# A helical minibinder on a TerB family protein from Aquimarina

The surface covered by the binder is a largely hydrophobic, helical face, bordered on one side by loops rich in acidic residues. It belongs to a TerB family tellurite resistance protein from Aquimarina, and the sequence used may represent a single domain.

Target sequence: MDYTHKEKLSLLSEMIELAKSDNELKNSELAFISLVAASLGITKDEVVNLIDNPVKKVILNSEFERIVQLHRLILVMNIDEQTNLKEIIAIKNVGLRMGLPPQAIDEVFQEMMKHKDRIIPTNVLMQIFKKFHN

Starting binder, 76 residues: MSEEEEEKEEKEEEKERKIIRIIRSIMAFFEPLGPSGPSYEEFSEVANEFKEEFKNGEIDIDELLEKLIELVKEFR

Here is the predicted structure of the unmutated complex.
């Protein structure tokens, strides 16, 4: 499903704000965010502009696309080697506000600890959420 | 080997590990995009080639990111 430009900027802005939550934005986090931006057709200059000019969050219509955004946030968090409890709590709250099942979100965080560098593949993440479909 | 040389080598290894984590993160994220174009295997092979060029000093970080950006665009 295609995102609007406003949605794309909102998704990237959310990633940037997570990366800044305890510390200044690190170059490694910006690099990852820039690669995600490229996949969405957003230029590096637009990403840099979002650093100081965050935009309001837009919640995506599709549950699939909301799960994909949760995945982006988890990957940003796991660029560094240290686990950040504040970022974990922030991501859980984002997922809950998007209407994702709390039990699935918790299982995702448990599962990522089993993967090298805490990098959970998208197919594994989708399998977790599939369990909690009614 | 001096302490200064050991410390510099450790910092370069840490920087390299962070770059590899970025590549792994991109590969993990794009896996389900199972392409209308190149397969995930082809994406992974090309991304690993760029990683090796970076590790060998053939390209710098900016060149690596440009190559990865272009690769990601092919899978869009």
């Amino acid at each position: 499903m295609d995102y609007t430009h406003k949605e794309k900027l909102s998704l990237l802005s959310e990633m940037i704000e997570l990366a800044k939550s305890d510390n200044e934005l690190k170059n490694s986090e910006l690099a990852f965010i820039s690669l995600v931006a490229a996949s969405l057709g957003i230029t590096k200059d637009e990403v840099v502009n979002l650093i100081d000019n965050p935009v309001k969050k837009v919640i995506l219509n599709s549950e699939f696309e909301r799960i994909v955004q949760l995945h982006r946030l988890i990957l940003v968090m796991n660029i560094d080697e240290q686990t950040n409890l504040k970022e974990i709590i922030a991501i859980k709250n984002v997922g809950l506000r998007m209407g994702l099942p709390p039990q699935a979100i918790d299982e995702v965080f448990q599962e990522m600890m089993k993967h090298k560098d805490r990098i959970i593949p998208t197919n594994v993440l989708m399998q977790i959420f599939k369990k909690f479909h009614n | 080997m001096s302490e200064e040389e050991e410390e510099k080598e450790e910092k370069e290894e840490e920087k390299e590990r962070k770059i590899i984590r970025i590549i792994r993160s991109i590969m993990a994220f794009f896996e389900p995009l199972g392409p209308s174009g190149p397969s995930y295997e082809e994406f992974s092979e090309v991304a690993n080639e760029f990683k090796e060029e970076f590790k060998n000093g053939e390209i710098d970080i900016d060149e690596l990111l440009e190559k990865l950006i272009e690769l990601v665009k092919e899978f869009r």

The binder's first helix initially lay across target Phe32, Leu35 and Leu75 and directed arginines towards target Glu81 and Asp117. Its third helix covered target Ala31, Leu35, Ala38 and Ser39. Each design added two mutations to the running best and was compared with it. All structures and effects on binding were computed by a prediction model, and none was measured.

## The acidic loops and the hydrophobic face

The first design, R21D+V72E, gave a predicted loss. Binder Arg21 had formed a salt bridge with target Asp117 and hydrogen bonds to the surrounding loop backbone, while Val72 had rested against target Ala38 and Ser39. The mutant could not be placed reliably, but an aspartate facing acidic loops would be expected to meet repulsion.

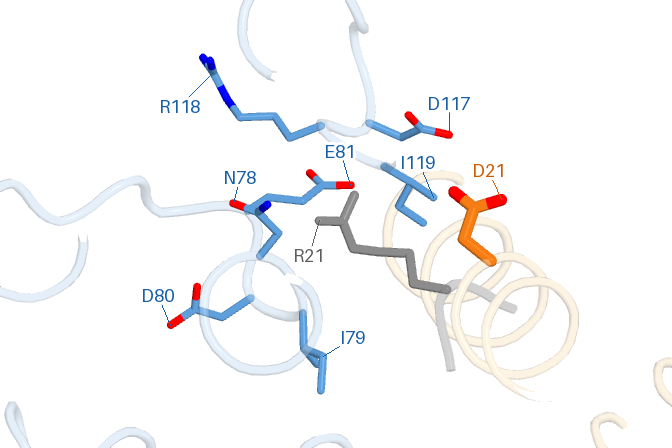
Binder mutation R21D near target Asp80, Glu81 and Asp117, with the old side chain gray, the new one orange and target residues blue. In every panel, a dashed line is a polar contact in that particular model; only those that persist from model to model count as bonds in the text.

I22Y+F29Y also produced a predicted loss. Binder Ile22 had contacted target Ser28 and Ile79, and Phe29 had lain against target Val68, Arg72 and Leu75. The larger tyrosines may have crowded these sites, although no dependable arrangement emerged to confirm this.

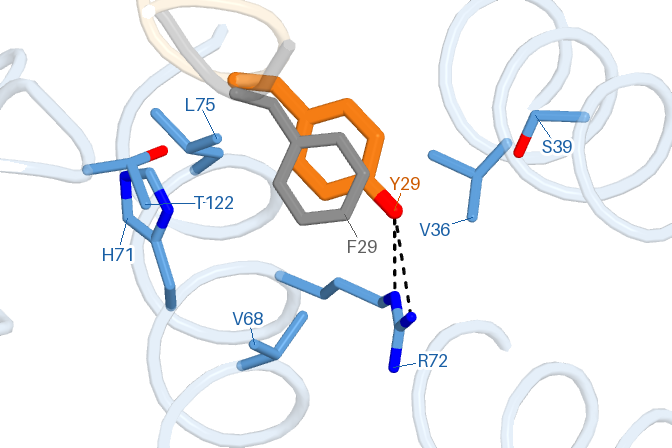
Binder mutation F29Y beside target Val68, Arg72 and Leu75.

A predicted loss followed A28N+I69V. Binder Ala28 had hydrogen-bonded through its backbone to target Thr122, and Ile69 had covered target Leu35 and Ala38. Valine offers less hydrophobic surface, but the mutant's position was too uncertain to implicate either change.

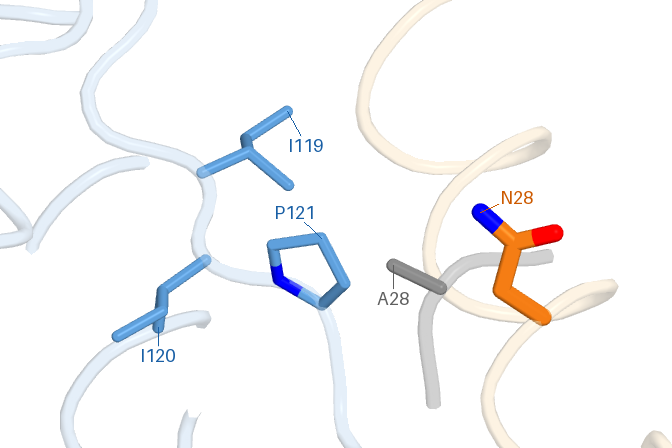
Binder mutation A28N near target Ile119, Ile120 and Pro121.

For S25D+F29M, the result was a predicted loss. Binder Ser25 had sat against target Phe32 and Leu75, where burying a carboxylate would probably be costly, and methionine removed the neighboring ring at position 29. The modelled complex was again unreliable.

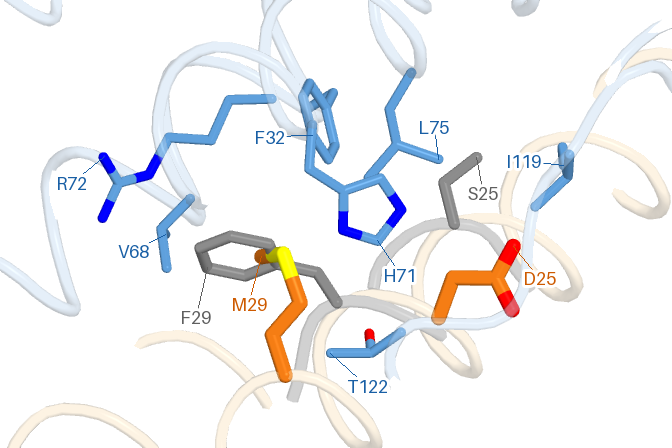
Binder mutations F29M and S25D among target Phe32, Val68, Arg72 and Leu75.

R21E+R76M brought a predicted loss and no well-defined binding mode. It removed the binder arginine beside target Ser39 and again reversed the charge facing target Asp117. Repulsion at position 21 would account for both this design and the one carrying aspartate there.

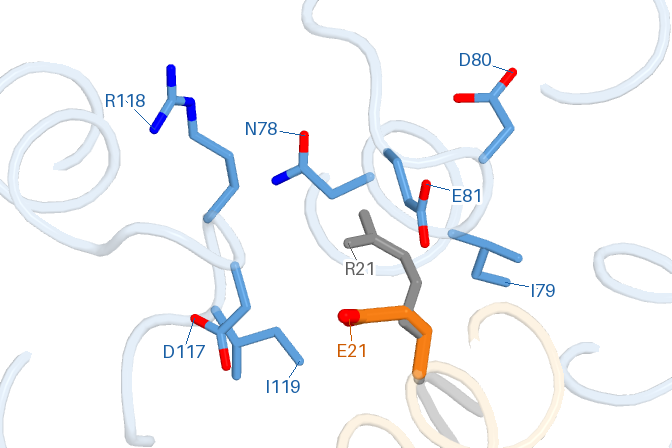
Binder mutation R21E near target Asp80, Glu81 and Asp117.

## The ends of the contacting helices

F29H+L33I gave a large predicted gain and became the running best. Of the phenylalanine's partners, binder His29 kept only target Arg72. Ile33 reached target Phe64 and Met126, whereas Leu33 had made no lasting contact. This added hydrophobic contact may have helped, as may a smaller, more polar ring at 29, but the two were not separated.

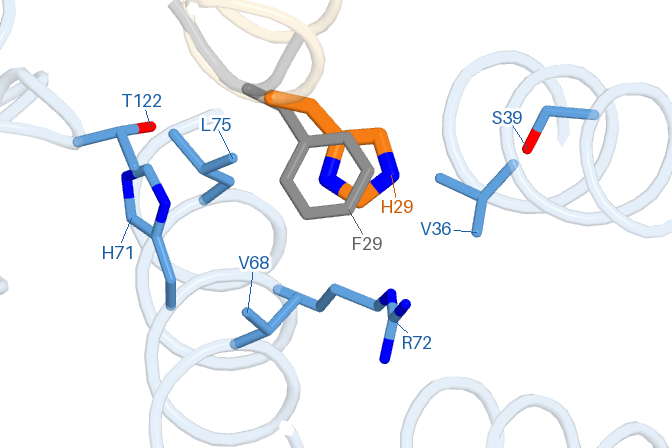
Binder mutation F29H beside target Val68, His71, Arg72 and Leu75.

On this new background, R17Y+E31K led to a predicted loss. Binder Tyr17 gave up the salt bridge to target Glu81 and merely grazed target Asp117. Lys31 lost the glutamate's faint contact with target Pro121 and Thr122. The binder shifted, and although its Glu14 and Lys18 found new partners, its Arg21 lost hydrogen bonds to the backbone of target Asn78 and Ile79.

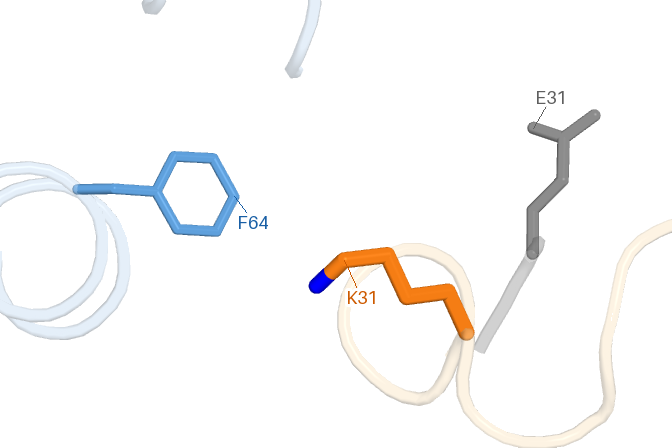
Binder mutation E31K near target Phe64, with the old binder laid onto the new pose.

The predicted loss for R17Q+V72L was large. Binder Gln17 made no persistent contact in place of the salt bridge to target Glu81, and Leu72 met target Leu35 instead of Ala38 and Ser39. Either the missing charge or a poorer fit of the longer side chain could have been responsible.

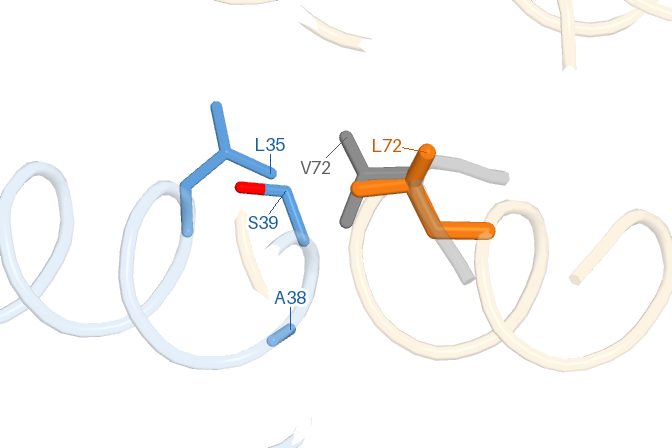
Binder mutation V72L beside target Leu35, Ala38 and Ser39.

E31D+V72I returned a predicted loss. Binder Asp31 settled against target Thr122, and Ile72 added target Leu35 to the valine's partners. Binder His29 also acquired a hydrogen bond to target Ser39, while Lys73 left target Ala38. These mostly added contacts did not explain the result.

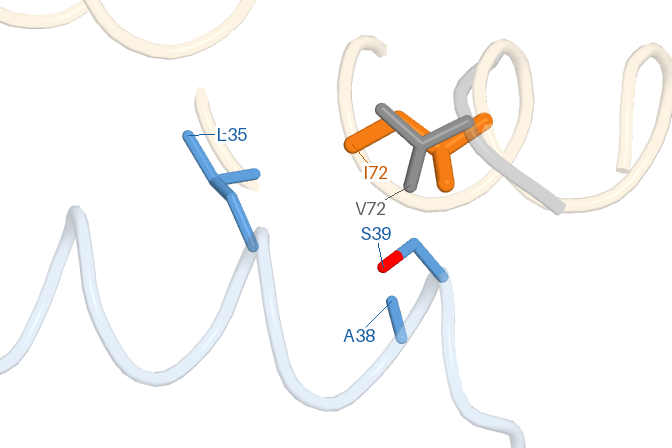
Binder mutation V72I against target Leu35, Ala38 and Ser39.

## The target's Asp117 loop and the flanking contacts

R21K+R24A left predicted binding essentially unchanged and was not carried forward. Both binder arginines had formed salt bridges with target Asp117. Lys21 instead hydrogen-bonded to the backbone of target Asn78 and Asp117, and Ala24 only brushed target Ile119. Removing Arg24 also relieved a like-charge approach to target Lys116, which may have offset the lost bridges.

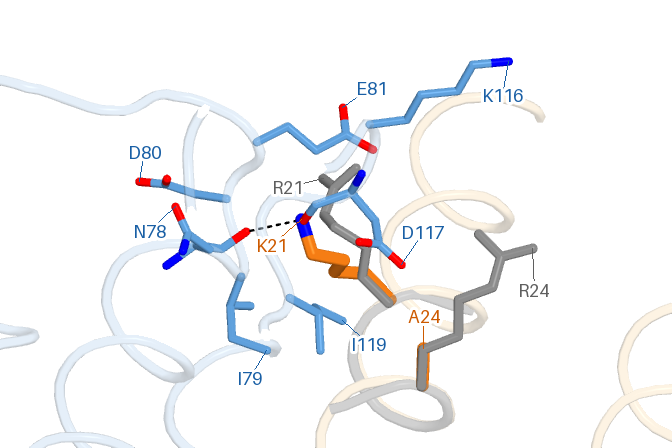
Binder mutations R21K and R24A near target Asn78, Lys116, Asp117 and Ile119.

With R21S+E31S came a predicted loss. Binder Ser21 kept a hydrogen bond to the backbone of target Ile79 but no longer reached target Glu81 or Asp117, while Ser31 remained marginal near target Thr122. Taken with the earlier variants, this suggested that position 21 needed a long, positive side chain.

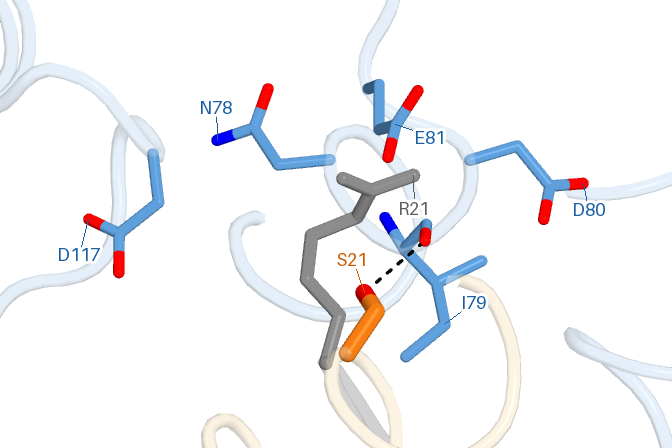
Binder mutation R21S near target Ile79, Glu81 and Asp117.

R17K+K73Y incurred a large predicted loss. Despite retaining the charge, binder Lys17 scarcely reached target Glu81, and Tyr73 contacted target Ala38 just as the lysine had. Tyrosine, glutamine and lysine at 17 had all forfeited the salt bridge, pointing to arginine's reach, although each came with a second mutation.

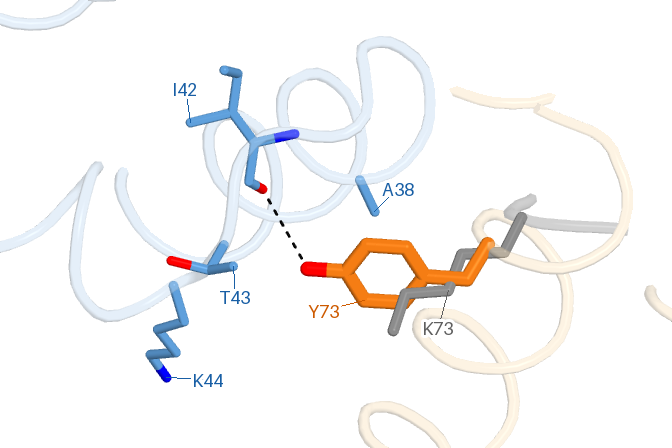
Binder mutation K73Y near target Ala38, Ile42 and Lys44.

A large predicted loss also resulted from A28H+H29I. Binder His28 added contacts with target Ile119 and Pro121, and Ile29 turned from target Arg72 to Phe32 and Leu75. Meanwhile, binder Arg21 lost its salt bridge to target Asp117. Accommodating the new side chains may have disturbed the helix's fit against the acidic loops.

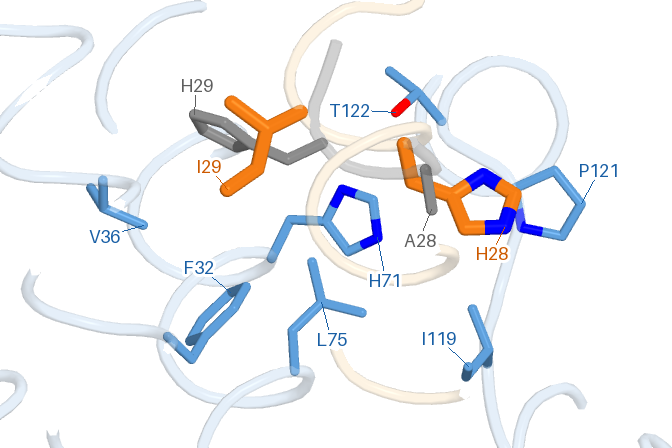
Binder mutations H29I and A28H among target Phe32, Leu75, Ile119 and Pro121.

## The surface around target Val68 and the central face

R24A+I33H yielded a predicted loss. Binder His33 kept target Phe64 but exchanged target Met126 for Val68, placing a polar ring among hydrophobic groups. Ala24 could not pair with target Asp117, and binder Arg21 lost its bridge there too. Because R24A had been tolerated alongside R21K, histidine was the likelier cause, though not a proven one.

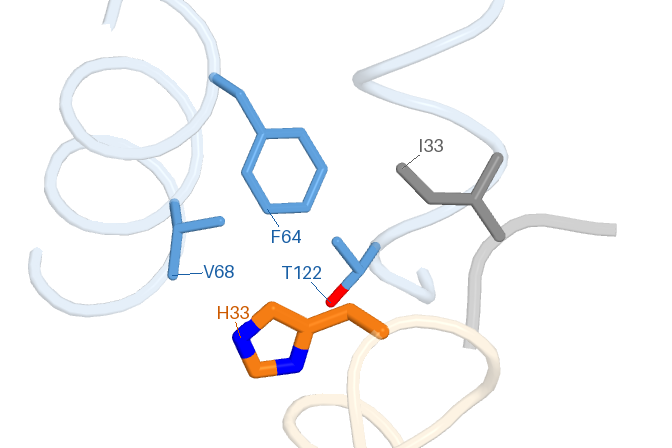
Binder mutation I33H near target Phe64, Val68 and Thr122, with the old binder laid onto the new pose.

P32M+E53Q produced a large predicted gain, making it the running best. Binder Pro32 had lacked a stable partner, whereas Met32 nestled among target Val68, His71, Thr122, Leu125 and Met126. Binder His29 gained contact with target Val36 and a hydrogen bond to target Ser39. Position 53, in the second helix, stayed clear of the target, so filling this mostly hydrophobic site was the more plausible cause, although methionine was not tested alone.

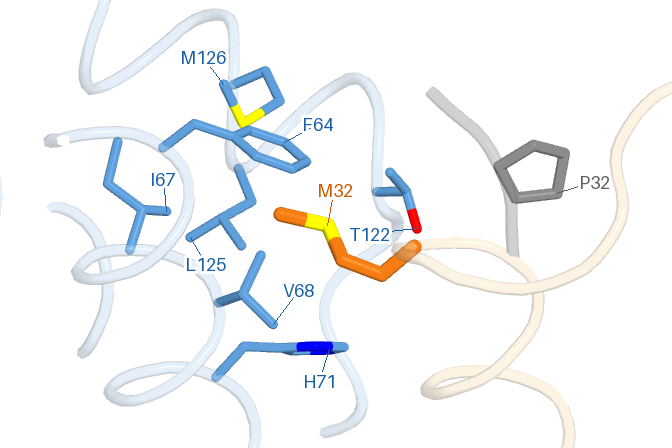
Binder mutation P32M among target Val68, His71, Leu125 and Met126, with the old binder laid onto the new pose.

Adding I26L+G34I made no appreciable difference to predicted binding, and the running best stood. Binder Ile26 had touched target Phe32, Leu35 and Val36, of which leucine kept only Leu35. Loop position 34 engaged the target with neither residue. The hydrogen bond from binder His29 to target Ser39 disappeared, suggesting that it was dispensable.

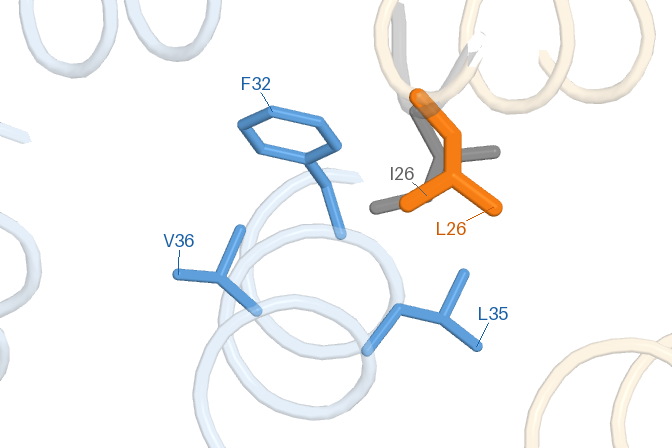
Binder mutation I26L beside target Phe32, Leu35 and Val36.

I33W+R76I caused a large predicted loss. Binder Ile33 had by then lain against target Met1 and Val68; tryptophan kept Val68 and extended to target Tyr3, Ser39 and Leu40. Ile76 stayed beside target Ser39 but lacked the arginine's hydrogen bond to the backbone of target Ala38. Excess bulk at 33 or the missing bond could each have contributed.

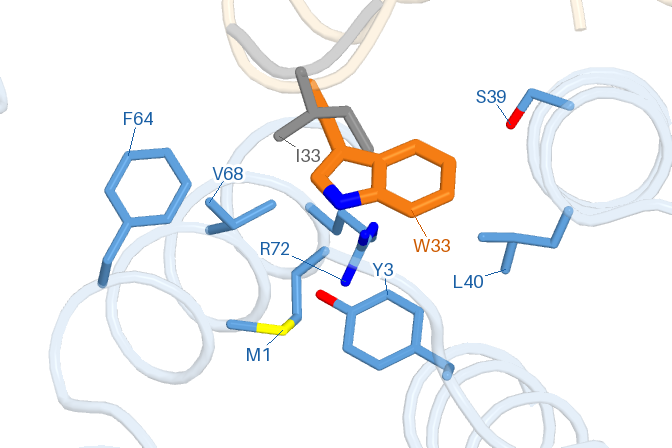
Binder mutation I33W among target Met1, Tyr3, Leu40 and Val68.

For S25L+E70K, the predicted loss was large. Binder Leu25 kept target Phe32 and Leu75 and spread to target Asn78, Ile79 and Ile119, while position 70 stayed off the interface. Binder Ile22 lost target Ile79, and Arg76 its hydrogen bond to target Ala38. Leucine may have wedged the surfaces apart; together with the aspartate variant, this suggested a site suited to something small and uncharged.

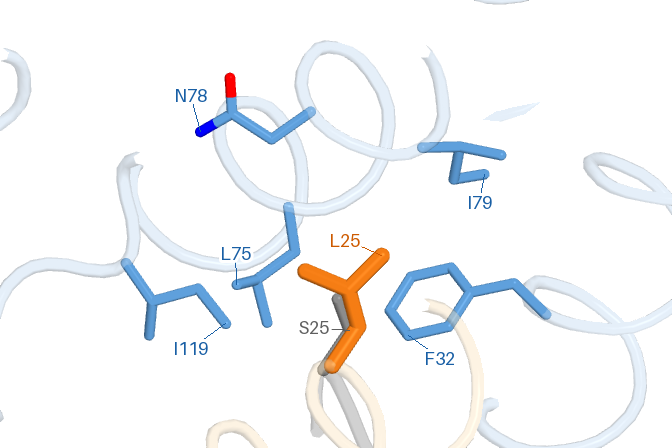
Binder mutation S25L among target Phe32, Leu75, Ile79 and Ile119.

## The interface as a whole

The best design overall carried F29H+L33I+P32M+E53Q. It showed a large predicted gain over the starting binder, and its interface was modelled with confidence.

Final binder: MSEEEEEKEEKEEEKERKIIRIIRSIMAHFEMIGPSGPSYEEFSEVANEFKEQFKNGEIDIDELLEKLIELVKEFR

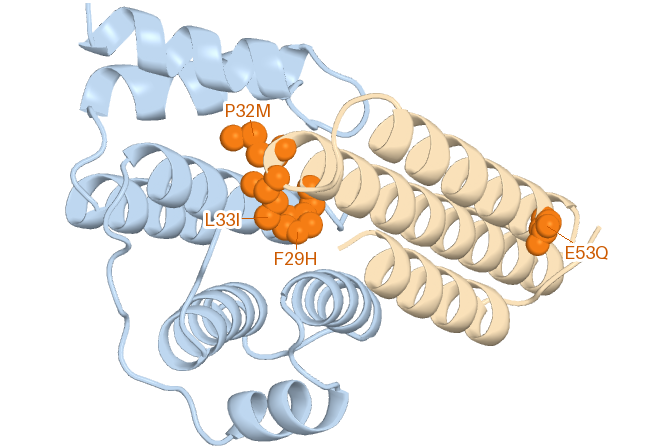
The final complex, with the target pale blue, the binder pale orange and side chains differing from the start as orange spheres.

The predictions favored a positively charged stretch of helix facing the target's acidic loops. In the final model, binder Arg17 and Arg21 paired with target Glu81, Lys18 with target Asp80, and Arg24 with target Asp117. Arginine was preferred at 17, while 21 accepted lysine in the company of Ala24.

At the center, the favored arrangement placed binder Ile22, a small Ser25 and an aliphatic residue at 26 over target Phe32 and its neighbors. Further along, it combined His29 beside target Arg72, Met32 in the site lined by target Val68, Leu125 and Met126, and a moderately sized Ile33. Binder Leu65, Leu68, Ile69 and Val72 covered the target from Ala31 to Ser39, with Arg76 bonding to its backbone at the edge.

Although mutations were only tested in pairs, the predictions argued against acidic or short residues at binder position 21, charge or bulk at 25, histidine or tryptophan at 33, and larger side chains at 28 and 72. They favored side chains that fitted their sites while preserving neighboring interactions, since added contact alone often accompanied a predicted loss.